# Shaping a minibinder for the edge of a CUB domain

An exposed β-strand poses a double chemical problem: its backbone offers hydrogen bonds that demand precise alignment, while the greasy and charged side chains around it each need suitable company. The target here was a CUB domain-containing protein from Rotaria, paired with a 74-residue minibinder. All structures and binding effects were predicted rather than measured, and could be mistaken.

Target sequence: MCGDDPFILNGDNRPGISFYLTSNSKYKANLNCTVKFRTAQPSQRLIVTIERMNILDCPGDLLKIYDGKKIVNANLERQCGSSASFTFTSSTTQVTMIFTSNTERESSGFKIAIALHFPSMIL

Starting binder: EKFYDLTKKEAEKIIKKAKKVEKIKFKNGDILYITDNGYVIVFDGKVPFAEFGADSKEQVKEIANQMKKKLEKQ

Predicted complex (target, then binder):
């Protein structure tokens, strides 16, 4: 499921999509997983919530999140370890998530919710 | 409780609640579940690797097709 081909979110409804990466077995060393989400319509945006994150090999393993080309979670505390949940609305039509690892590690992962957000919605 | 155990329990609960479940096995060992209660779930062996839920059957079918294409490329 990793790759440059985006998941296209389409529809006039408010769909909920949860994306997560988790394993009870070791991640491979030097994993580089890119997952992209894109709106079908140029007027649409994404609301993204990091519901859970527990990336134990901090800072060797990192989750980076981009709104278009701009990093959203620049602070290390939001890229690995255990962090409080946070939410953002994209300013572009594409969100990219990149998970990298330098070692094999069990019981690391994250759960992220991604949904369509229309510009007329408040907060 | 460990992050893996919580995520696995959530995915298994979704599959058990569904009346119909489509299951597709891929050569790399990934397993795709498509549920009639609105979920698309990918397992890497015994561990859920991705989970998608949507509010409409059309969107579930669209995401499931996109996931099938990605898993076929592996």
């Amino acid at each position: 499921m990793c790759g440059d081909d985006p998941f296209i979110l389409n529809g006039d409804n408010r769909p909920g999509i949860s994306f997560y990466l988790t394993s009870n077995s070791k991640y491979k060393a030097n994993l580089n997983c890119t997952v992209k989400f894109r709106t079908a319509q140029p007027s649409q945006r994404l609301i993204v919530t990091i519901e859970r994150m527990n990336i134990l090999d901090c800072p060797g393993d990192l989750l980076k999140i981009y709104d278009g080309k701009k990093i959203v979670n620049a602070n290390l505390e939001r890229q690995c370890g255990s962090s409080a949940s946070f939410t953002f609305t994209s300013s572009t039509t594409q969100v990219t998530m990149i998970f990298t690892s330098n070692t094999e590690r069990e019981s690391s992962g994250f759960k992220i919710a991604i949904a369509l957000h229309f510009p007329s919605m408040i907060l | 409780e460990k992050f893996y155990d919580l995520t696995k329990k959530e995915a298994e609960k979704i599959i058990k609640k569904a009346k119909k479940v489509e299951k597709i096995k891929f050569k790399n060992g990934d397993i795709l579940y498509i549920t009639d209660n609105g979920y698309v779930i990918v397992f890497d062996g015994k561990v859920p690797f991705a989970e998608f839920g949507a509010d409409s059957k059309e969107q579930v079918k669209e995401i499931a097709n996109q996931m099938k294409k990605k898993l076929e490329k592996q």

A script chose the changes, applying each set to the best design so far. Residues belong to the binder unless identified as the target's.

## 1. D55N+E62Y+K73Y

Under D55N+E62Y+K73Y, the predicted interface became far weaker. Loop residue D55 and helix 2 residue E62 had only grazed the target, whereas K73 had formed a salt bridge with target D5. Losing that pair may have hurt, but the variant could not be placed reliably.

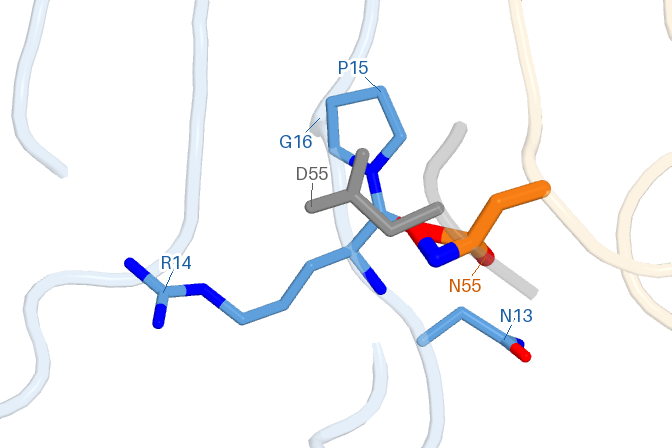
D55N near target R14, P15 and G16, with the old side chain gray, the new one orange and target residues blue. Dashes in these pictures mark polar contacts in a single prediction; the text goes by what most predictions agree on, which may be fewer bonds.

## 2. V47T+E62S+Q66I

For V47T+E62S+Q66I, computed binding strength shrank. Q66, on helix 2, had rested against target F7 and I8 and hydrogen-bonded to the latter's backbone, which an isoleucine side chain cannot do. V47 had met target T22 and N24. Without a dependable pose, the cause stayed uncertain.

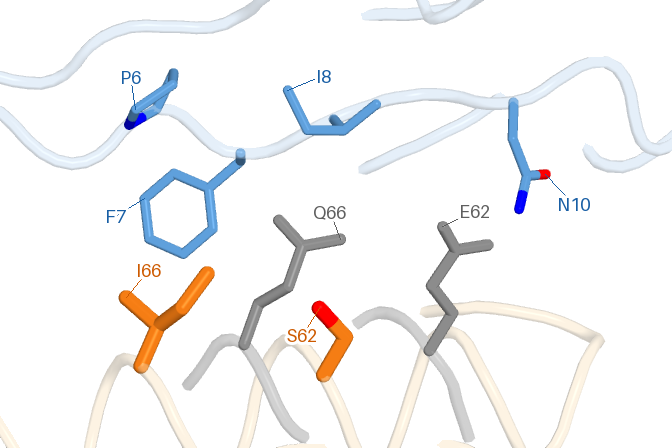
Q66I and E62S beside target F7, I8 and N10.

## 3. E51I+S56Y+M67W

In the model, E51I+S56Y+M67W rendered the binder less sticky. M67, on helix 2, had nestled against target M1 and F7, where tryptophan may have been too bulky. No trustworthy structure emerged to test that idea.

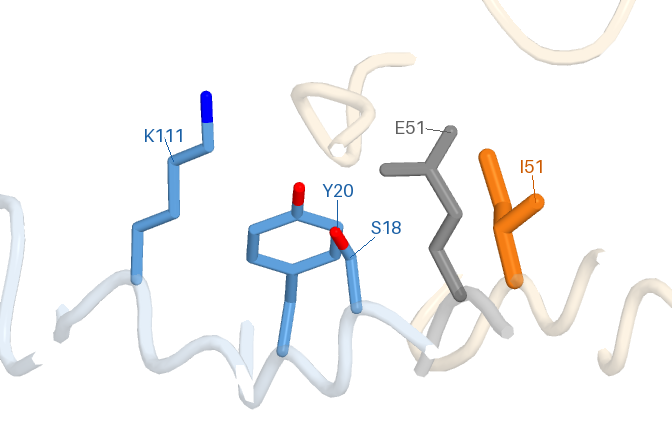
E51I near target S18, Y20 and K111.

## 4. F3E+Y4L+A50I

Relative to the starting design, F3E+Y4L+A50I made a poorer predicted binder. F3, in the N-terminal loop, had lain across a patch including target R52, F110 and K111. Glutamate may have covered it less well, or isoleucine at 50 may have crowded target M1 and F19. The pose was unresolved.

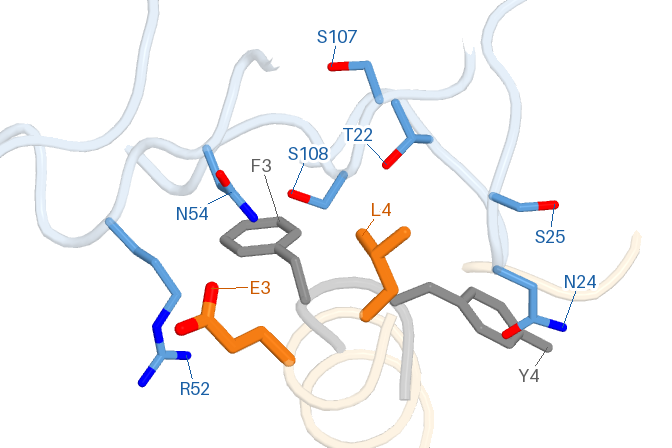
F3E and Y4L with target T22, N24, R52 and N54.

## 5. Y4D+E51V

Computed binding for Y4D+E51V was essentially unaltered. D4 reached target N24, where tyrosine had lacked a steady partner. V51, on strand 4, stayed against target Y20 and added a backbone hydrogen bond to it. The extra contacts brought no clear benefit, and neither change was kept.

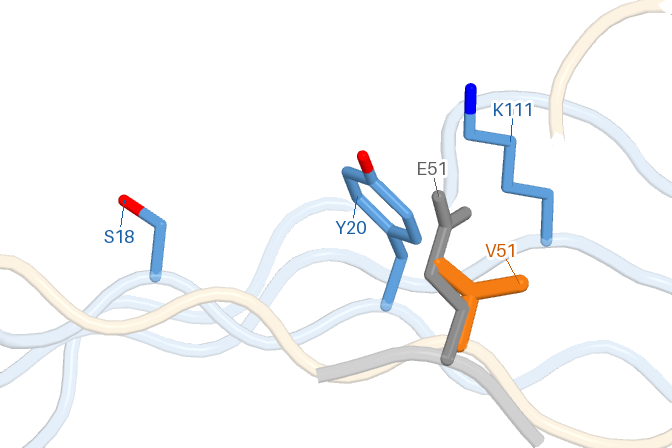
E51V beside target S18, Y20 and K111.

## 6. F49I+A50Y+K70M

With F49I+A50Y+K70M, the modelled interface became weaker. All three original residues had touched target M1, and K70 had also hydrogen-bonded to the backbone of target D5. Reshaping this cluster perhaps spoiled its fit, although the new arrangement was too uncertain to read.

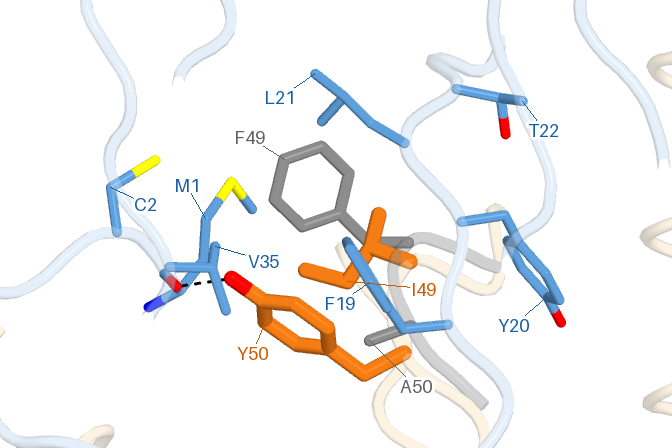
F49I and A50Y near target M1, F19 and Y20.

## 7. Y4L+F49Y+G53H

For Y4L+F49Y+G53H, predicted binding strength grew greatly. On strand 4, F49 had touched only target M1, while Y49 also reached target F19 and K26 and paired its backbone with target Y20. Position 53 switched backbone partners from target I17 to G16, and L4 merely brushed target T22. Better seating of the strand was a plausible cause, though no change was isolated. All three were carried forward.

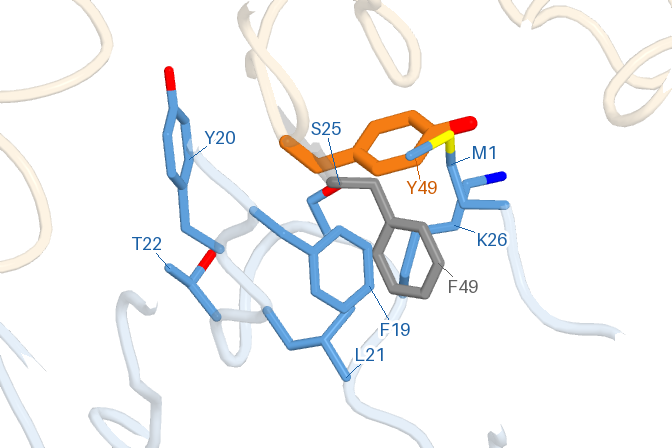
F49Y among target M1, F19, Y20 and K26.

## 8. L4I+D30N+F52W

L4I+D30N+F52W left the modelled binder less sticky than variant 7. On strand 2, neutral N30 gave up the salt bridge from D30 to target K26. W52 kept target I17 but traded target P15 and G16 for F7, while I4 found target S107. Either the missing charge or the larger ring could have been responsible.

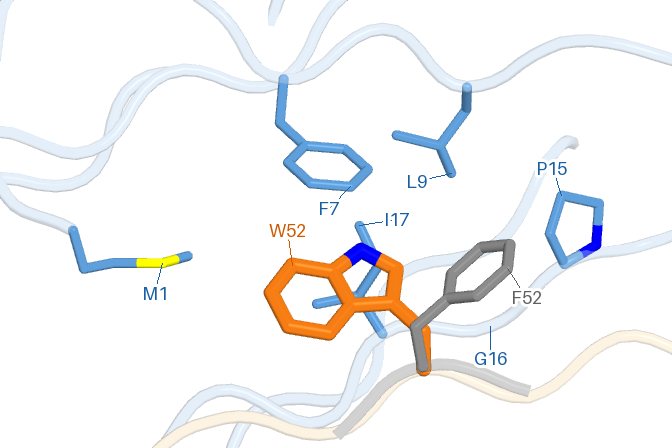
F52W beside target F7, P15, G16 and I17.

## 9. D30W+E62S

Against the best design so far, D30W+E62S gave a poorer predicted binder. The salt bridge to target K26 vanished again, and W30 found no lasting partner, while position 62 stayed peripheral. That suggested the charge pair mattered in variant 7, although the binder also shifted and D44 lost its hydrogen bond to target S25.

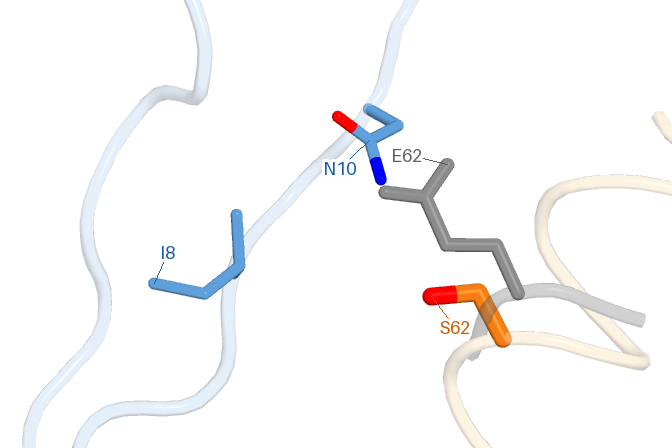
E62S near target I8 and N10.

## 10. E51A+A54S

The calculation for E51A+A54S gave tighter binding. E51 had hydrogen-bonded to target Y20 and paired its backbone with target S18. A51 instead lay against target Y20 and paired with that residue's backbone. S54 added a hydrogen bond to the backbone of target G16 and touched target I17.

The binder shifted, with Y49 now pairing with target T22 and F52 regaining target F7. The smaller side chain at 51 may have let the strand settle into a new register. Both changes were kept.

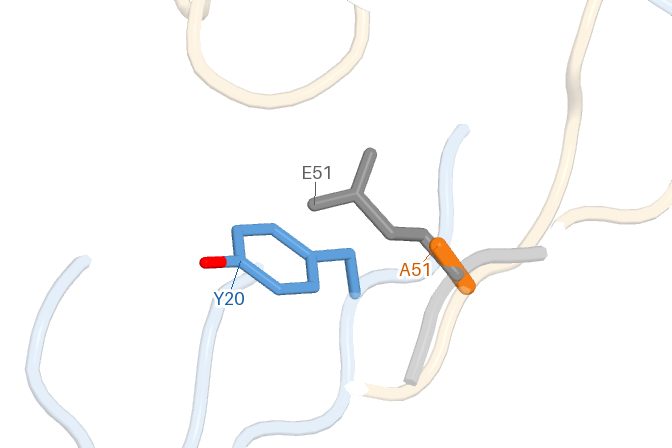
E51A at target Y20, with the old binder laid onto the new pose.

## 11. D5N+K70R

Under D5N+K70R, the predicted interface became far weaker than variant 10's. The binder's D5 had formed a salt bridge with target R52, which asparagine lost. R70 added contacts with target M1 and P6, but the binder moved and F52 left target F7 and F37. The gains apparently could not offset those losses.

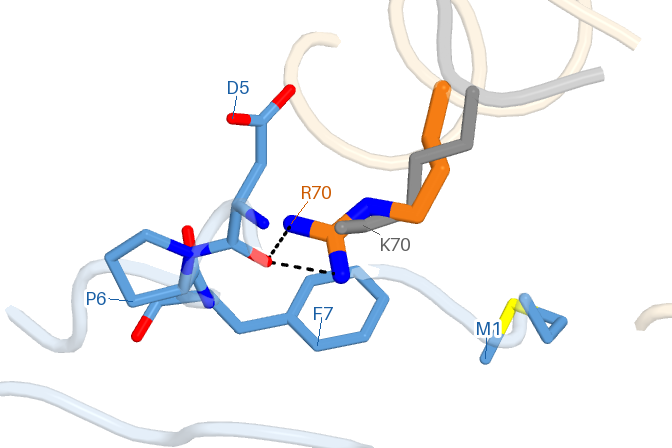
K70R with target M1, D5, P6 and F7.

## 12. A51F+M67V+K73N

For A51F+M67V+K73N, computed binding strength shrank sharply. F51 preserved alanine's contacts with target Y20, so the more visible damage lay on helix 2. The shorter V67 no longer reached target M1, and N73 dropped the salt bridge to target D5. Both could have loosened the helix's grip.

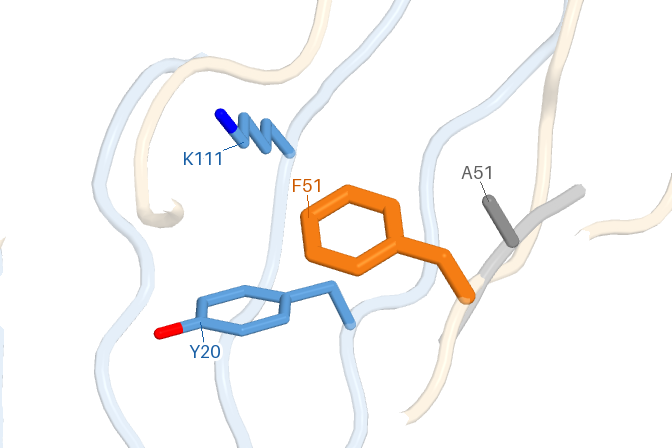
A51F beside target Y20 and K111.

## 13. F3V+F52Y

F3V+F52Y rendered the binder much less sticky in the prediction. F52 had sat among target F7, I17, F19 and F37. In a shifted pose, Y52 lost target F7 and F37, perhaps because its hydroxyl was costly to bury there. Meanwhile, position 3 left target R52, G109 and F110 for Y20 and A113.

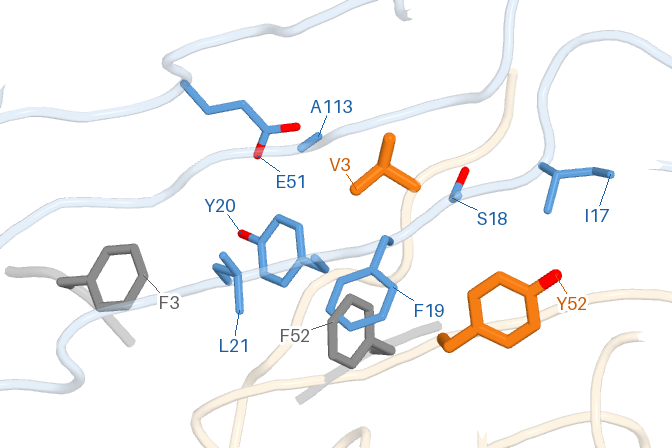
F52Y and F3V with target I17, F19, Y20 and A113.

## 14. D44H+Q66R+M67W

Compared with variant 10, D44H+Q66R+M67W made a far poorer predicted binder. D44 had lacked a stable contact, so suspicion fell on helix 2, where Q66 and M67 had both leaned on target F7. Larger side chains may have crowded that surface, but no credible pose was available.

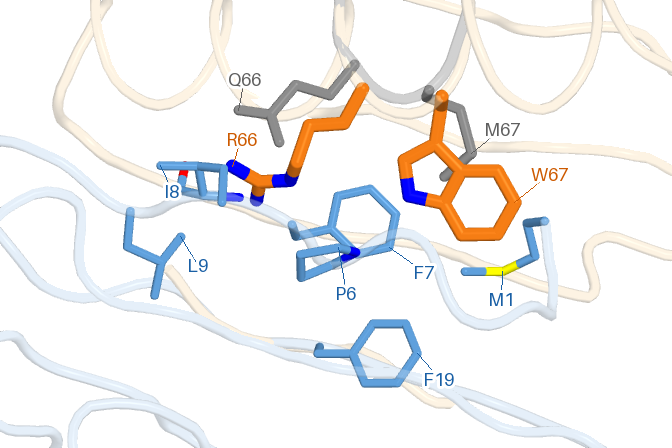
Q66R and M67W near target M1, F7 and I8, with the variant laid onto the earlier design's pose.

## 15. D30N+Y49F+A51E

Binding computed for D30N+Y49F+A51E was far weaker. D30 no longer had a partner to lose, which pointed toward the two reversions on strand 4. Both kept their backbone pairing, but F49 lacked tyrosine's contact with target Y27. The binder also shifted, separating F52 from target F37, so the effect may have been partly indirect.

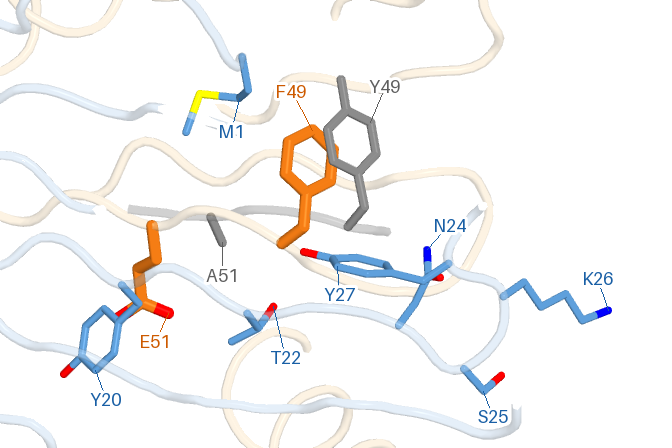
Y49F and A51E with target M1, Y20, T22 and Y27.

## 16. F3M+L4D+M67L

Under F3M+L4D+M67L, the predicted interface became stronger than variant 10's. L4 had lacked a steady partner, whereas D4 formed a salt bridge and a backbone hydrogen bond with target R52. M3 left phenylalanine's patch to lie on target Y20, its backbone bonding to target Y20 and K111. L67 retained methionine's contacts with target M1 and F7.

A better anchored loop was the likeliest explanation, and all three changes were kept. Aspartate at 4 had not engaged target R52 in variant 5, so its value probably depended on context.

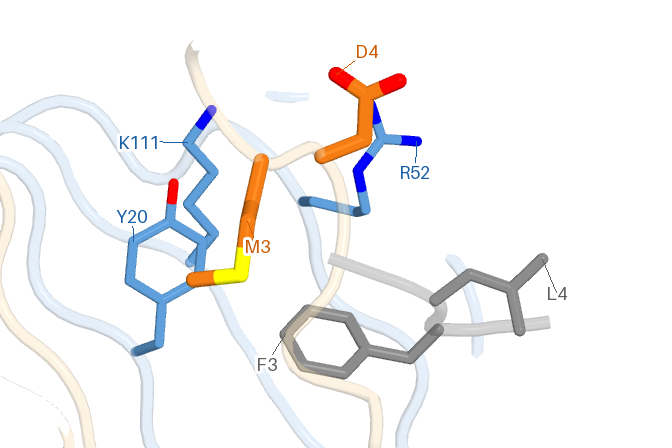
F3M and L4D near target Y20, R52 and K111, with the old binder laid onto the new pose.

## What the predictions favored

Variant 16 was the best design overall, with far better predicted binding than the start. It accumulated variants 7, 10 and 16, for a net change of F3M+Y4D+F49Y+E51A+G53H+A54S+M67L, and its interface was modelled with confidence.

Final binder: EKMDDLTKKEAEKIIKKAKKVEKIKFKNGDILYITDNGYVIVFDGKVPYAAFHSDSKEQVKEIANQLKKKLEKQ

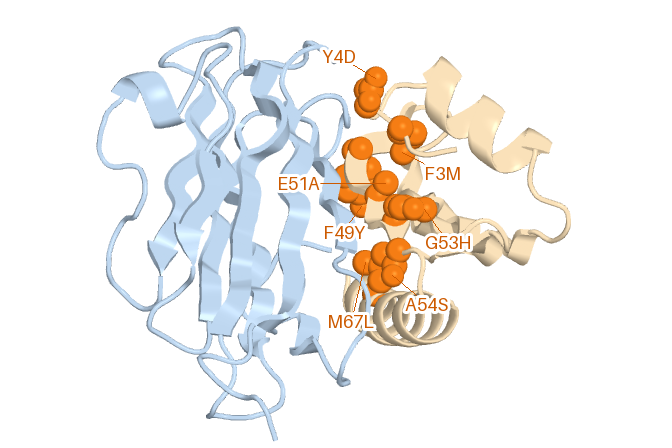
The final complex, with the target pale blue, the binder pale orange and side chains that differ from the start as orange spheres.

At the center, the predictions favored strand pairing, with the backbones of Y49, A51 and H53 bonded to target T22, Y20 and S18. The preferred side chains were tyrosine at 49, small ones at 50 and 51, and phenylalanine at 52, which met the hydrophobic cluster of target M1, F7, I17, F19 and F37.

On helix 2, they favored glutamine at 66 to bond with the backbone of target I8, leucine or methionine at 67 against target M1 and F7, and lysines at 70 and 73 facing target D5. In the N-terminal loop, they favored methionine at 3 on target Y20, together with aspartates at 4 and 5 beside target R52.

Because changes always came in groups, the lessons for single positions remained inferences. With that caveat, the predictions argued against a larger or more polar ring at 52, tryptophan or valine at 67, replacing Q66 or K70, and removing charges that already had partners on the target.